The target is a bacterial antirestriction protein.

Target sequence: MDRAHSSVNSLLEQAACIVRRSKETAGTLEPTESYKRGQIEELISFADSNGLWIDFNNLSVIYLDKGGENEVFYDGAATVYKLNNFEYAGDNLENFFIRITAHNKFFSNVPYQMIGFAYNSLHEFCAVLIQPHIKAEREATEDEITDYMQALGFEMDYLDEYHNDQYEVFDAVPNNVLYGIDGDLYFIDTQIRLKG

Starting nanobody, numbered sequentially along the chain: QVQLQESGGGLVQAGGSLRLSCAASGSISSFLTIGWYRQAPGKEREFVAGIILGTITTYADSVKGRFTISRDNDTVYLQMNSLKPEDTAVYYCAANREIVGFTESAMAYWGQGTQVTVSS

The two are predicted to dock like this:
């Protein structure tokens, strides 16, 4: 562990720690309750206290798309911005941070960097993530995805589902995987959880 | 060890301008978070302006519209326009190799400071 001149954890690690401690402080909830609201409140306080609000009016970006969890913008060059509303984290934002961390571990050629927080066009609180924009020839085929996942040490359960000793990967399908002009595969939107 | 060095401070009349520079003994491009701070006599050091990844900027309310932070590949700048006597302080450049917030404790590297004095 190298901590010589950077004793403070990255933003991603700091936010992950906040949501974990928020759950620990809240303790056991009733079955119909969720940790999410309290975790979001603590992340808002963190953003306020640390100057972590991203003002998209200061960025030269164009809207690309909105899915279930991400509102996506492009700077016209190298960077894709994703405003993630935590929709797929379920009841606990830890799931989001585990997913992003695991994505960066296995798909390091298209890594996420967390740069702060913002409200999206629907006024939902979001993490702001960036990824490199990938210059792609086409979508990857199912066989290319399977071969790539197996080379990473994952076993296929179903066509779009994979696991190893620690993780399960979902939605590894052609519309989420780009075949780059450099011949590499780029998994641009992964769903990953700890094995159960 | 990496050292940050500020330059460009000095004496200026109210309403005037100064441009501060921050350079690293290695390369400034290795730092993902860079900020300017200032400390007036008898006061705590305070955040002034910050830049993440060379493009994403934020400012303290007291300097918005008057100060501009920017970066080229080698140097971070603080352009200070419409200076007021209240801007008199020692200005510090600070940085972290990671994307972090702008609290003092988040900064891993600090310069020695450059004096800015704004006369009325």
């Amino acid at each position: 562990m190298d901590r010589a001149h950077s004793s403070v954890n990255s933003l991603l690690e700091q936010a992950a720690c906040i949501v974990r401690r928020s759950k620990e402080t809240a303790g056991t909830l009733e079955p119909t309750e969720s940790y999410k609201r309290g975790q979001i409140e603590e992340l808002i306080s963190f953003a306020d206290s640390n100057g972590l609000w991203i003002d998209f009016n200061n960025l030269s970006v164009i809207y690309l798309d909105k899915g279930g969890e991400n509102e996506v913008f492009y700077d016209g060059a190298a960077t894709v911005y994703k405003l993630n509303n935590f929709e797929y984290a379920g009841d606990n934002l830890e799931n989001f941070f585990i997913r992003i961390t695991a994505h960066n571990k296995f798909f390091s050629n298209v890594p996420y960097q967390m740069i702060g927080f913002a409200y999206n066009s629907l006024h939902e609180f979001c993490a702001v993530l960036i990824q490199p924009h990938i210059k792609a020839e086409r979508e990857a085929t199912e066989d290319e995805i399977t071969d790539y996942m197996q080379a990473l040490g994952f076993e296929m359960d179903y066509l779009d589902e994979y696991h190893n000793d620690q993780y399960e990967v979902f939605d590894a399908v052609p519309n989420n995987v780009l075949y780059g002009i450099d011949g590499d595969l780029y998994f641009i939107d992964t769903q990953i959880r700890l094995k159960g | 060890q990496v050292q940050l060095q500020e330059s460009g401070g000095g004496l200026v009349q109210a309403g005037g301008s100064l441009r501060l520079s921050c350079a690293a003994s290695g390369s400034i491009s290795s730092f993902l978070t860079i900020g300017w701070y200032r400390q007036a006599p008898g006061k705590e050091r305070e955040f002034v302006a910050g830049i993440i990844l060379g493009t994403i900027t934020t400012y303290a309310d007291s300097v918005k519209g008057r100060f501009t932070i920017s970066r080229d590949n080698d140097t971070v700048y603080l352009q200070m326009n419409s200076l007021k006597p209240e801007d008199t302080a020692v200005y510090y450049c600070a940085a972290n190799r990671e994307i972090v917030g702008f609290t003092e404790s988040a900064m891993a590297y600090w310069g020695q400071g450059t004096q800015v004095t704004v006369s009325s």

All structures, and all judgments of whether a change strengthens, weakens or maintains binding, come from computation rather than experiment.

The first design carries S105G and is a better predicted binder than the starting nanobody. Ser105, in CDR3, only grazes target Val8, and glycine does the same, so the contacts do not explain the gain. Glycine may let the loop adopt a backbone shape that is less accessible to serine. This design becomes the current lead.

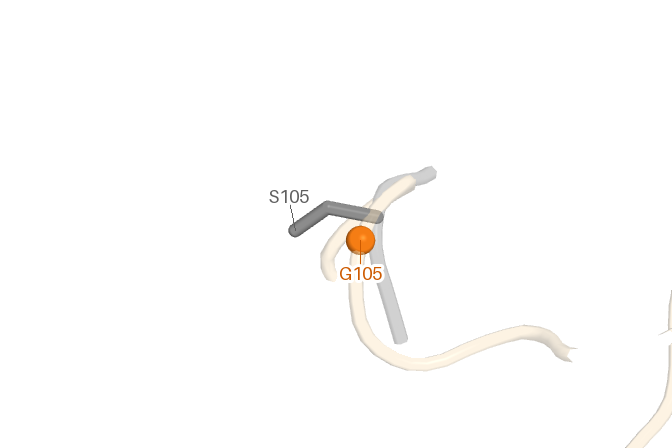
S105G, with no target residue near enough to draw; close-ups show old side chains in gray, new ones in orange and target residues in blue. These views use one predicted model apiece and draw its polar contacts as dashes; the text goes by what most predictions agree on, which may be fewer bonds.

With L32E/T58G/R97E, predicted affinity falls sharply. In the lead, Leu32 of CDR1 brushes target Gln113, Thr58 of CDR2 brushes target Gly51, and Arg97 of CDR3 has no consistent partner on the target. The variant cannot be placed reliably. Adding two acidic side chains and removing a basic one may disturb the loops or their approach to the target, but no single change can be blamed.

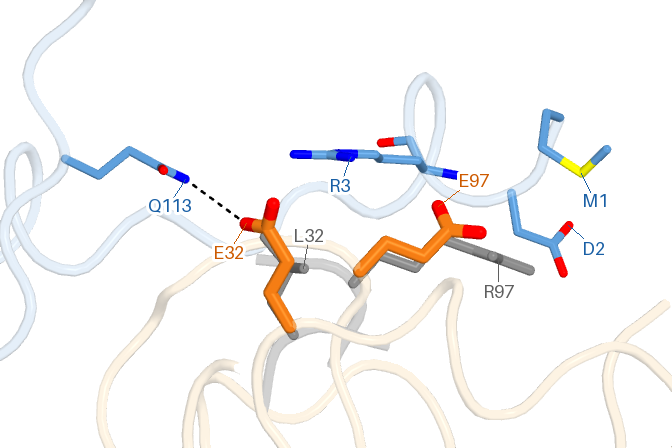
L32E and R97E, shown with target Met1, Asp2, Arg3 and Gln113.

A106P/Y109D is computed to be strongly unfavorable. In the lead's CDR3, Ala106 lightly touches target Val8 and Tyr109 rests against target His5; after the changes, no dependable binding mode emerges. Proline could restrict the loop backbone, while aspartate lacks the aromatic surface that meets the histidine.

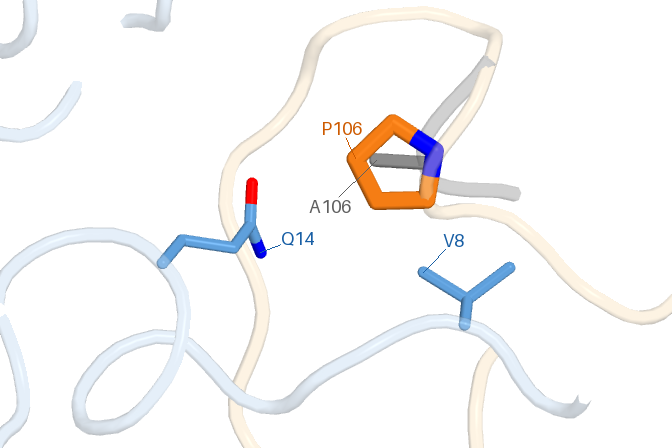
A106P beside target Val8 and Gln14.

V100S/F102Q, also in CDR3, is predicted to impair binding. The lead's Val100 sits loosely among target Val8, Asn9, Ser10, Leu11, Gln14 and Leu52. Its Phe102 lies against target Asn50 and Gly51 and forms a backbone-to-backbone hydrogen bond with Asn50. The variant's placement is uncertain. Since glutamine could still make that backbone bond, the loss of nonpolar surface at one or both positions is a plausible cause.

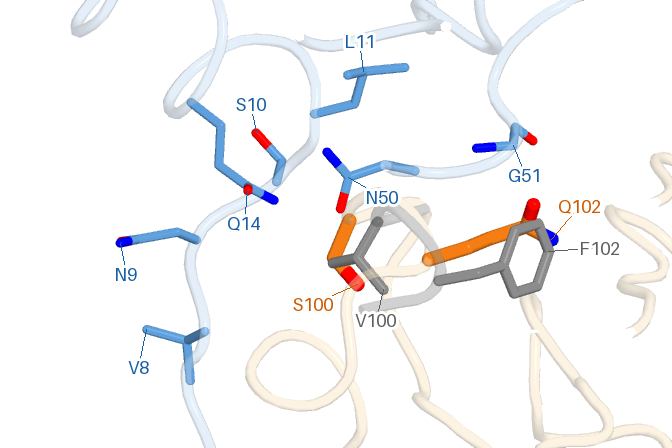
V100S/F102Q with target Val8 to Leu11, Gln14, Asn50 and Gly51.

The design with N96M/E98L/T103I is a poorer predicted binder than the current lead. Within CDR3, Met96 grazes target Val8 as Asn96 did, and Leu98 only skims target Val8 to Ser10, whereas Glu98 packed against Ser10. Binder Ile103 still meets target Asn50 but lacks the hydrogen bond made by threonine. Either the looser packing or the missing bond could contribute.

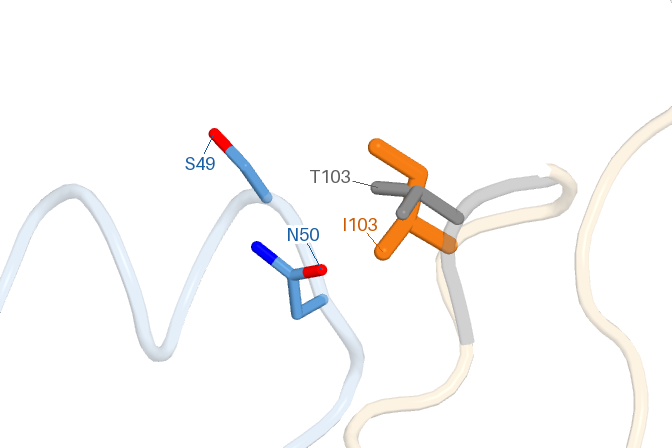
T103I next to target Ser49 and Asn50.

Predicted affinity falls with N96D/G105S/M107L. The faint contact of binder position 96 moves from target Val8 to His5, the restored Ser105 grazes Val8, and position 107 has no lasting target contact with either side chain. Elsewhere in CDR3, Thr103 stops packing against target Asn50, suggesting an effect transmitted through the loop. Reversing the earlier S105G change may account for part of the decline.

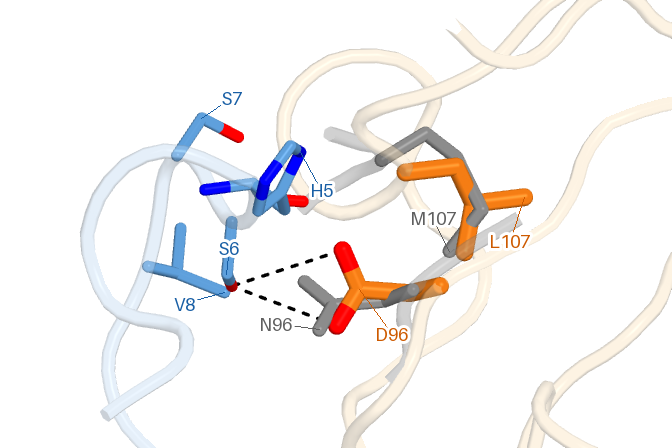
N96D and M107L with target His5, Ser6, Ser7 and Val8.

L53F/G101S is predicted to impair binding severely. The lead's Leu53, in CDR2, lightly touches target Ile115 and Ile130, while its Gly101, in CDR3, skirts target Gln14, Asn50 and Leu52. The new design yields no trustworthy complex. Both replacements add bulk, so crowding is possible, and serine may also disfavor a bend that glycine allows.

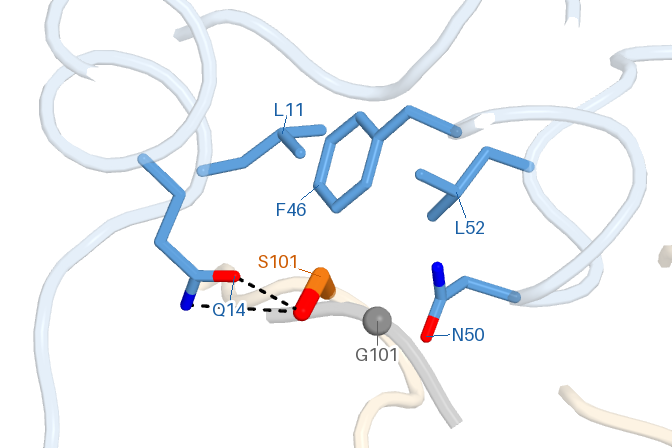
G101S among target Leu11, Gln14, Phe46, Asn50 and Leu52.

N96D alone gives a much poorer predicted binder. The lead's Asn96 makes only marginal contact with target Val8, yet with aspartate the nanobody has no well-defined position. The two side chains are nearly the same size, which points to the added charge or the lost hydrogen-bond donor, perhaps acting within CDR3. The contacts do not explain why the earlier combination containing N96D suffers less.

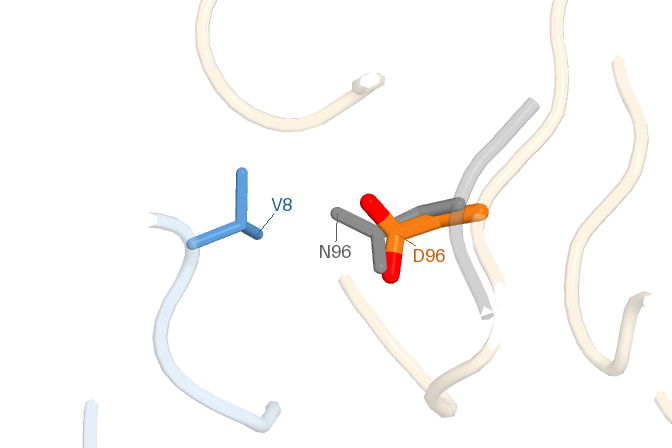
N96D beside target Val8.

For G101A/Y109W, predicted affinity drops steeply. The lead has Gly101 near target Gln14, Asn50 and Leu52, and Tyr109 against target His5, but the variant's contacts cannot be assigned with confidence. Either larger side chain might fit poorly. Both designs that replace Gly101 fare badly, as do both that replace Tyr109, although neither position is tested alone.

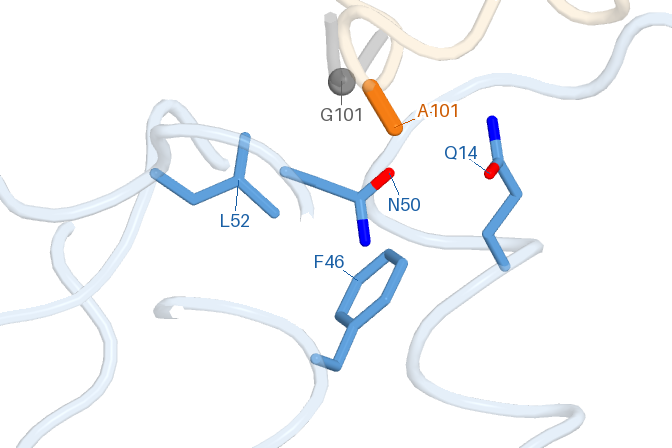
G101A with target Gln14, Phe46, Asn50 and Leu52.

I56A/I99E/V100R is computed to be highly unfavorable. In the lead, Ile56 of CDR2 packs against target Ile54. Ile99 of CDR3 nestles against target Leu11, Gln113 and Ile115 and shares a backbone hydrogen bond with Leu11, with binder Val100 loosely alongside. No reliable complex is found for the variant. Trimming one hydrophobic side chain and making two others charged probably spoils the match to this largely nonpolar surface.

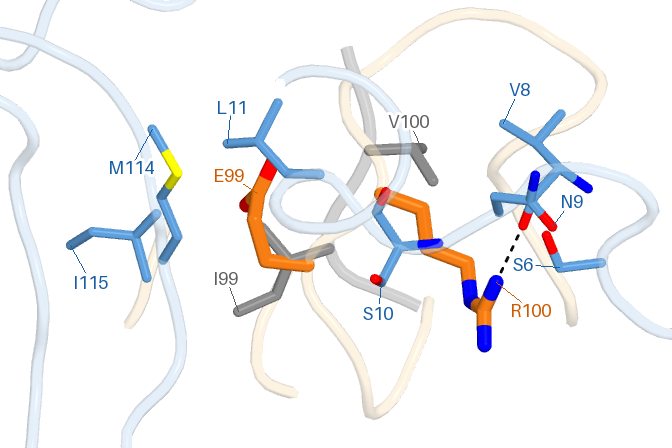
I99E and V100R with target Ser6, Val8 to Leu11, Met114 and Ile115.

L32F/F102H makes a far poorer predicted binder. The lead's Leu32 just reaches target Gln113, and its Phe102 covers target Asn50 and Gly51; where the variant sits is unresolved. Histidine keeps a ring but is smaller and more polar than phenylalanine, which may weaken that packing. The added bulk in CDR1 could also be responsible.

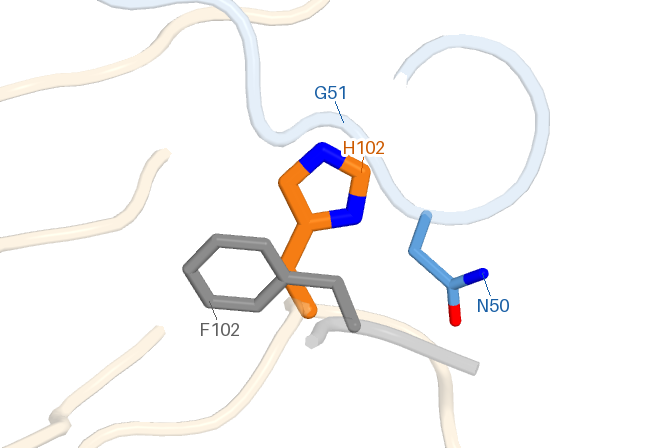
F102H beside target Asn50 and Gly51.

On its own, T103I lowers predicted affinity. Binder Thr103 both packs against target Asn50 and hydrogen-bonds to it, whereas isoleucine keeps only the packing. The hydroxyl therefore seems useful in the current lead, and its loss may also have contributed to the result for N96M/E98L/T103I.

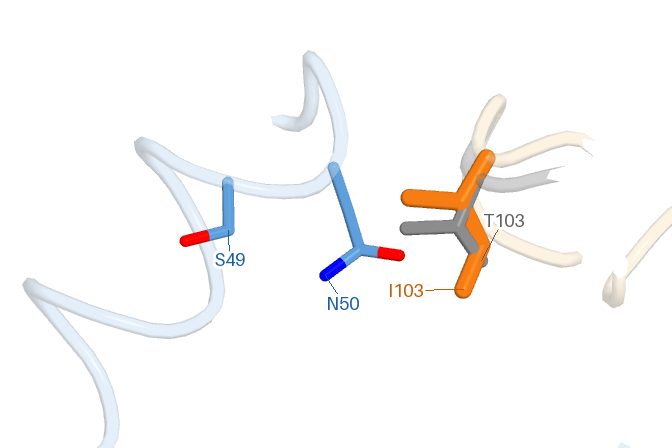
T103I with target Ser49 and Asn50.

I52V is predicted to impair binding greatly. Ile52, in CDR2, has only a glancing contact with target Ile115, yet shortening it by one carbon leaves the nanobody without a convincing placement. So light a contact does not explain so large an effect. The isoleucine may help support the binding loops.

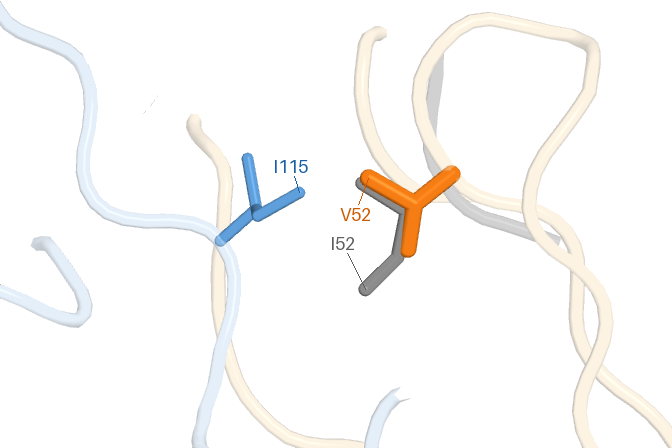
I52V next to target Ile115.

A106N leaves predicted affinity essentially unchanged. Where binder Ala106 merely brushed target Val8, asparagine packs against it and forms hydrogen bonds with target Gln14 and Asn50. The cost of removing water from these polar groups may offset the new bonds. The current lead still carries only S105G.

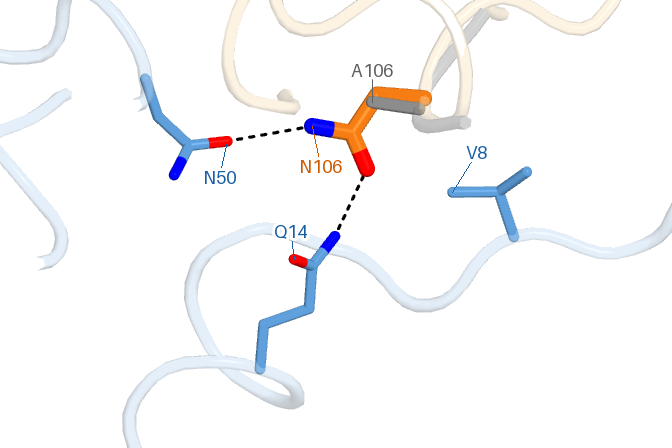
A106N with target Val8, Gln14 and Asn50.

N96M/E98L/A106N is computed to be favorable. Binder Met96 and Asn106 both settle against target Val8, which their predecessors hardly reached, and Asn106 hydrogen-bonds to target Gln14. Binder Leu98 keeps the packing on target Ser10 without glutamate's charge, and Thr58 of CDR2 now rests on target Gly51. Fuller burial of the nonpolar Val8 is a plausible benefit. Because A106N alone is neutral, the gain appears to need at least one of the other changes. All three join S105G in the current lead.

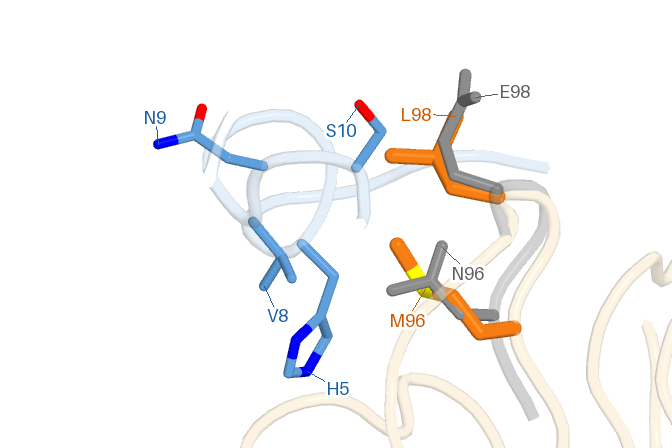
N96M and E98L with target His5, Val8, Asn9 and Ser10.

Predicted affinity rises with L32D/T103I. Binder position 32 gives up its slight contact with target Gln113, and the aspartate finds no regular partner. In the lead, Thr103 now only skims target Ser49 and Asn50, without its earlier hydrogen bond, and isoleucine restores packing against Asn50. This may be why a change that was unfavorable before is accommodated here: there is no longer a bond to lose. A contribution from L32D cannot be separated out, and both changes are carried forward.

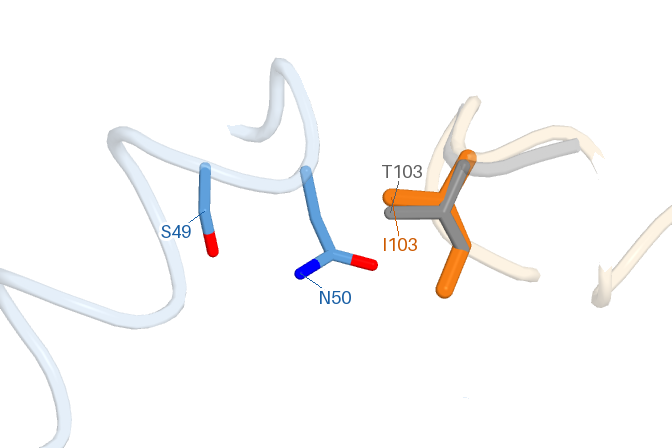
T103I alongside target Ser49 and Asn50.

F102Y causes a large fall in predicted affinity. Binder Phe102 has a backbone hydrogen bond with target Asn50 and lies against Gly51, but with tyrosine the nanobody shifts, leaving this residue only grazing target Ser7, Val8 and Asn9. Binder Phe47 takes over the Asn50 and Gly51 patch, and binder Leu98 forms a backbone hydrogen bond with target Leu11. Meanwhile, binder Ile56, Leu98 and Ile103 lose their packing on target Ile115, Ser10 and Asn50, respectively. The original site apparently accommodates the extra hydroxyl poorly, whether because of its size or its polarity.

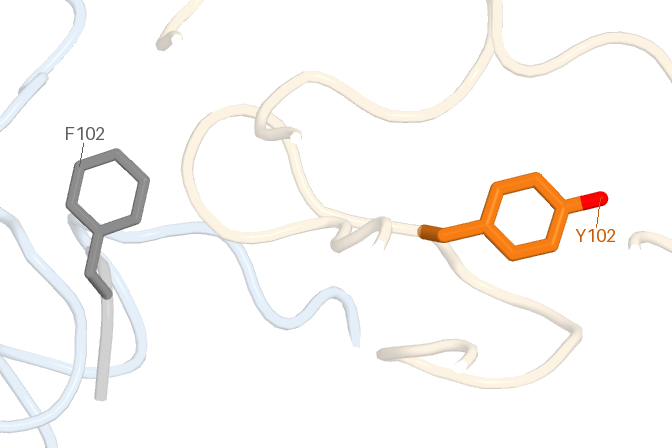
F102Y, with the previous binder superposed on the new pose and no target residue near enough to draw.

The best design overall carries L32D/N96M/E98L/T103I/S105G/A106N. It is a far better predicted binder than the starting nanobody, and its interface is modelled with confidence.

Final sequence: QVQLQESGGGLVQAGGSLRLSCAASGSISSFDTIGWYRQAPGKEREFVAGIILGTITTYADSVKGRFTISRDNDTVYLQMNSLKPEDTAVYYCAAMRLIVGFIEGNMAYWGQGTQVTVSS

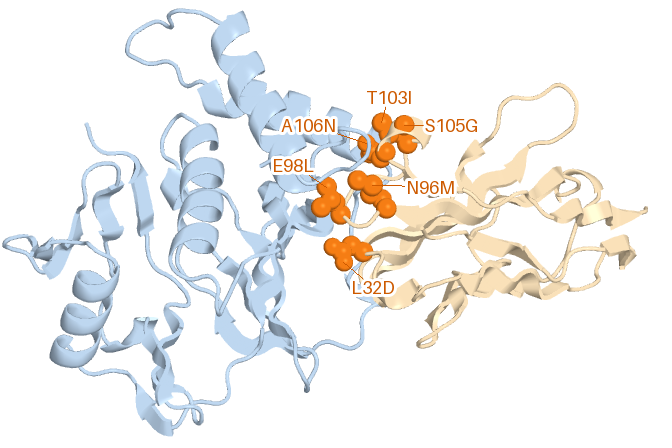
The whole final complex, with the target in pale blue, the nanobody in pale orange and side chains that differ from the start as orange spheres.

Against this target, the predictions favor a largely nonpolar CDR3 held in place by backbone hydrogen bonds. Binder Ile99 bonds to target Leu11 and packs against Leu11, Gln113 and Ile115, while binder Phe102 bonds to target Asn50 and covers Gly51. Around them, the favored combination places hydrophobic Met96 and Leu98 on target Val8 and Ser10, with the neutral amide of Asn106 reaching target Val8 and Gln14. Binder position 103 meets target Asn50, and appears to suit threonine when it can hydrogen-bond and isoleucine when it cannot. From CDR2, the aliphatic Ile56 engages target Ile54 and Ile115, and Thr58 rests on target Gly51.

The predictions also favor keeping glycine at binder position 105 and isoleucine at 52, although both scarcely touch the target. The clearest changes to avoid are N96D, I52V and F102Y, each computed to be strongly unfavorable alone despite its chemical subtlety. Evidence from combined changes, which is less certain, argues against charge at binder positions 99 and 100, more polar replacements for Phe102, proline at 106, and replacing Gly101 or Tyr109.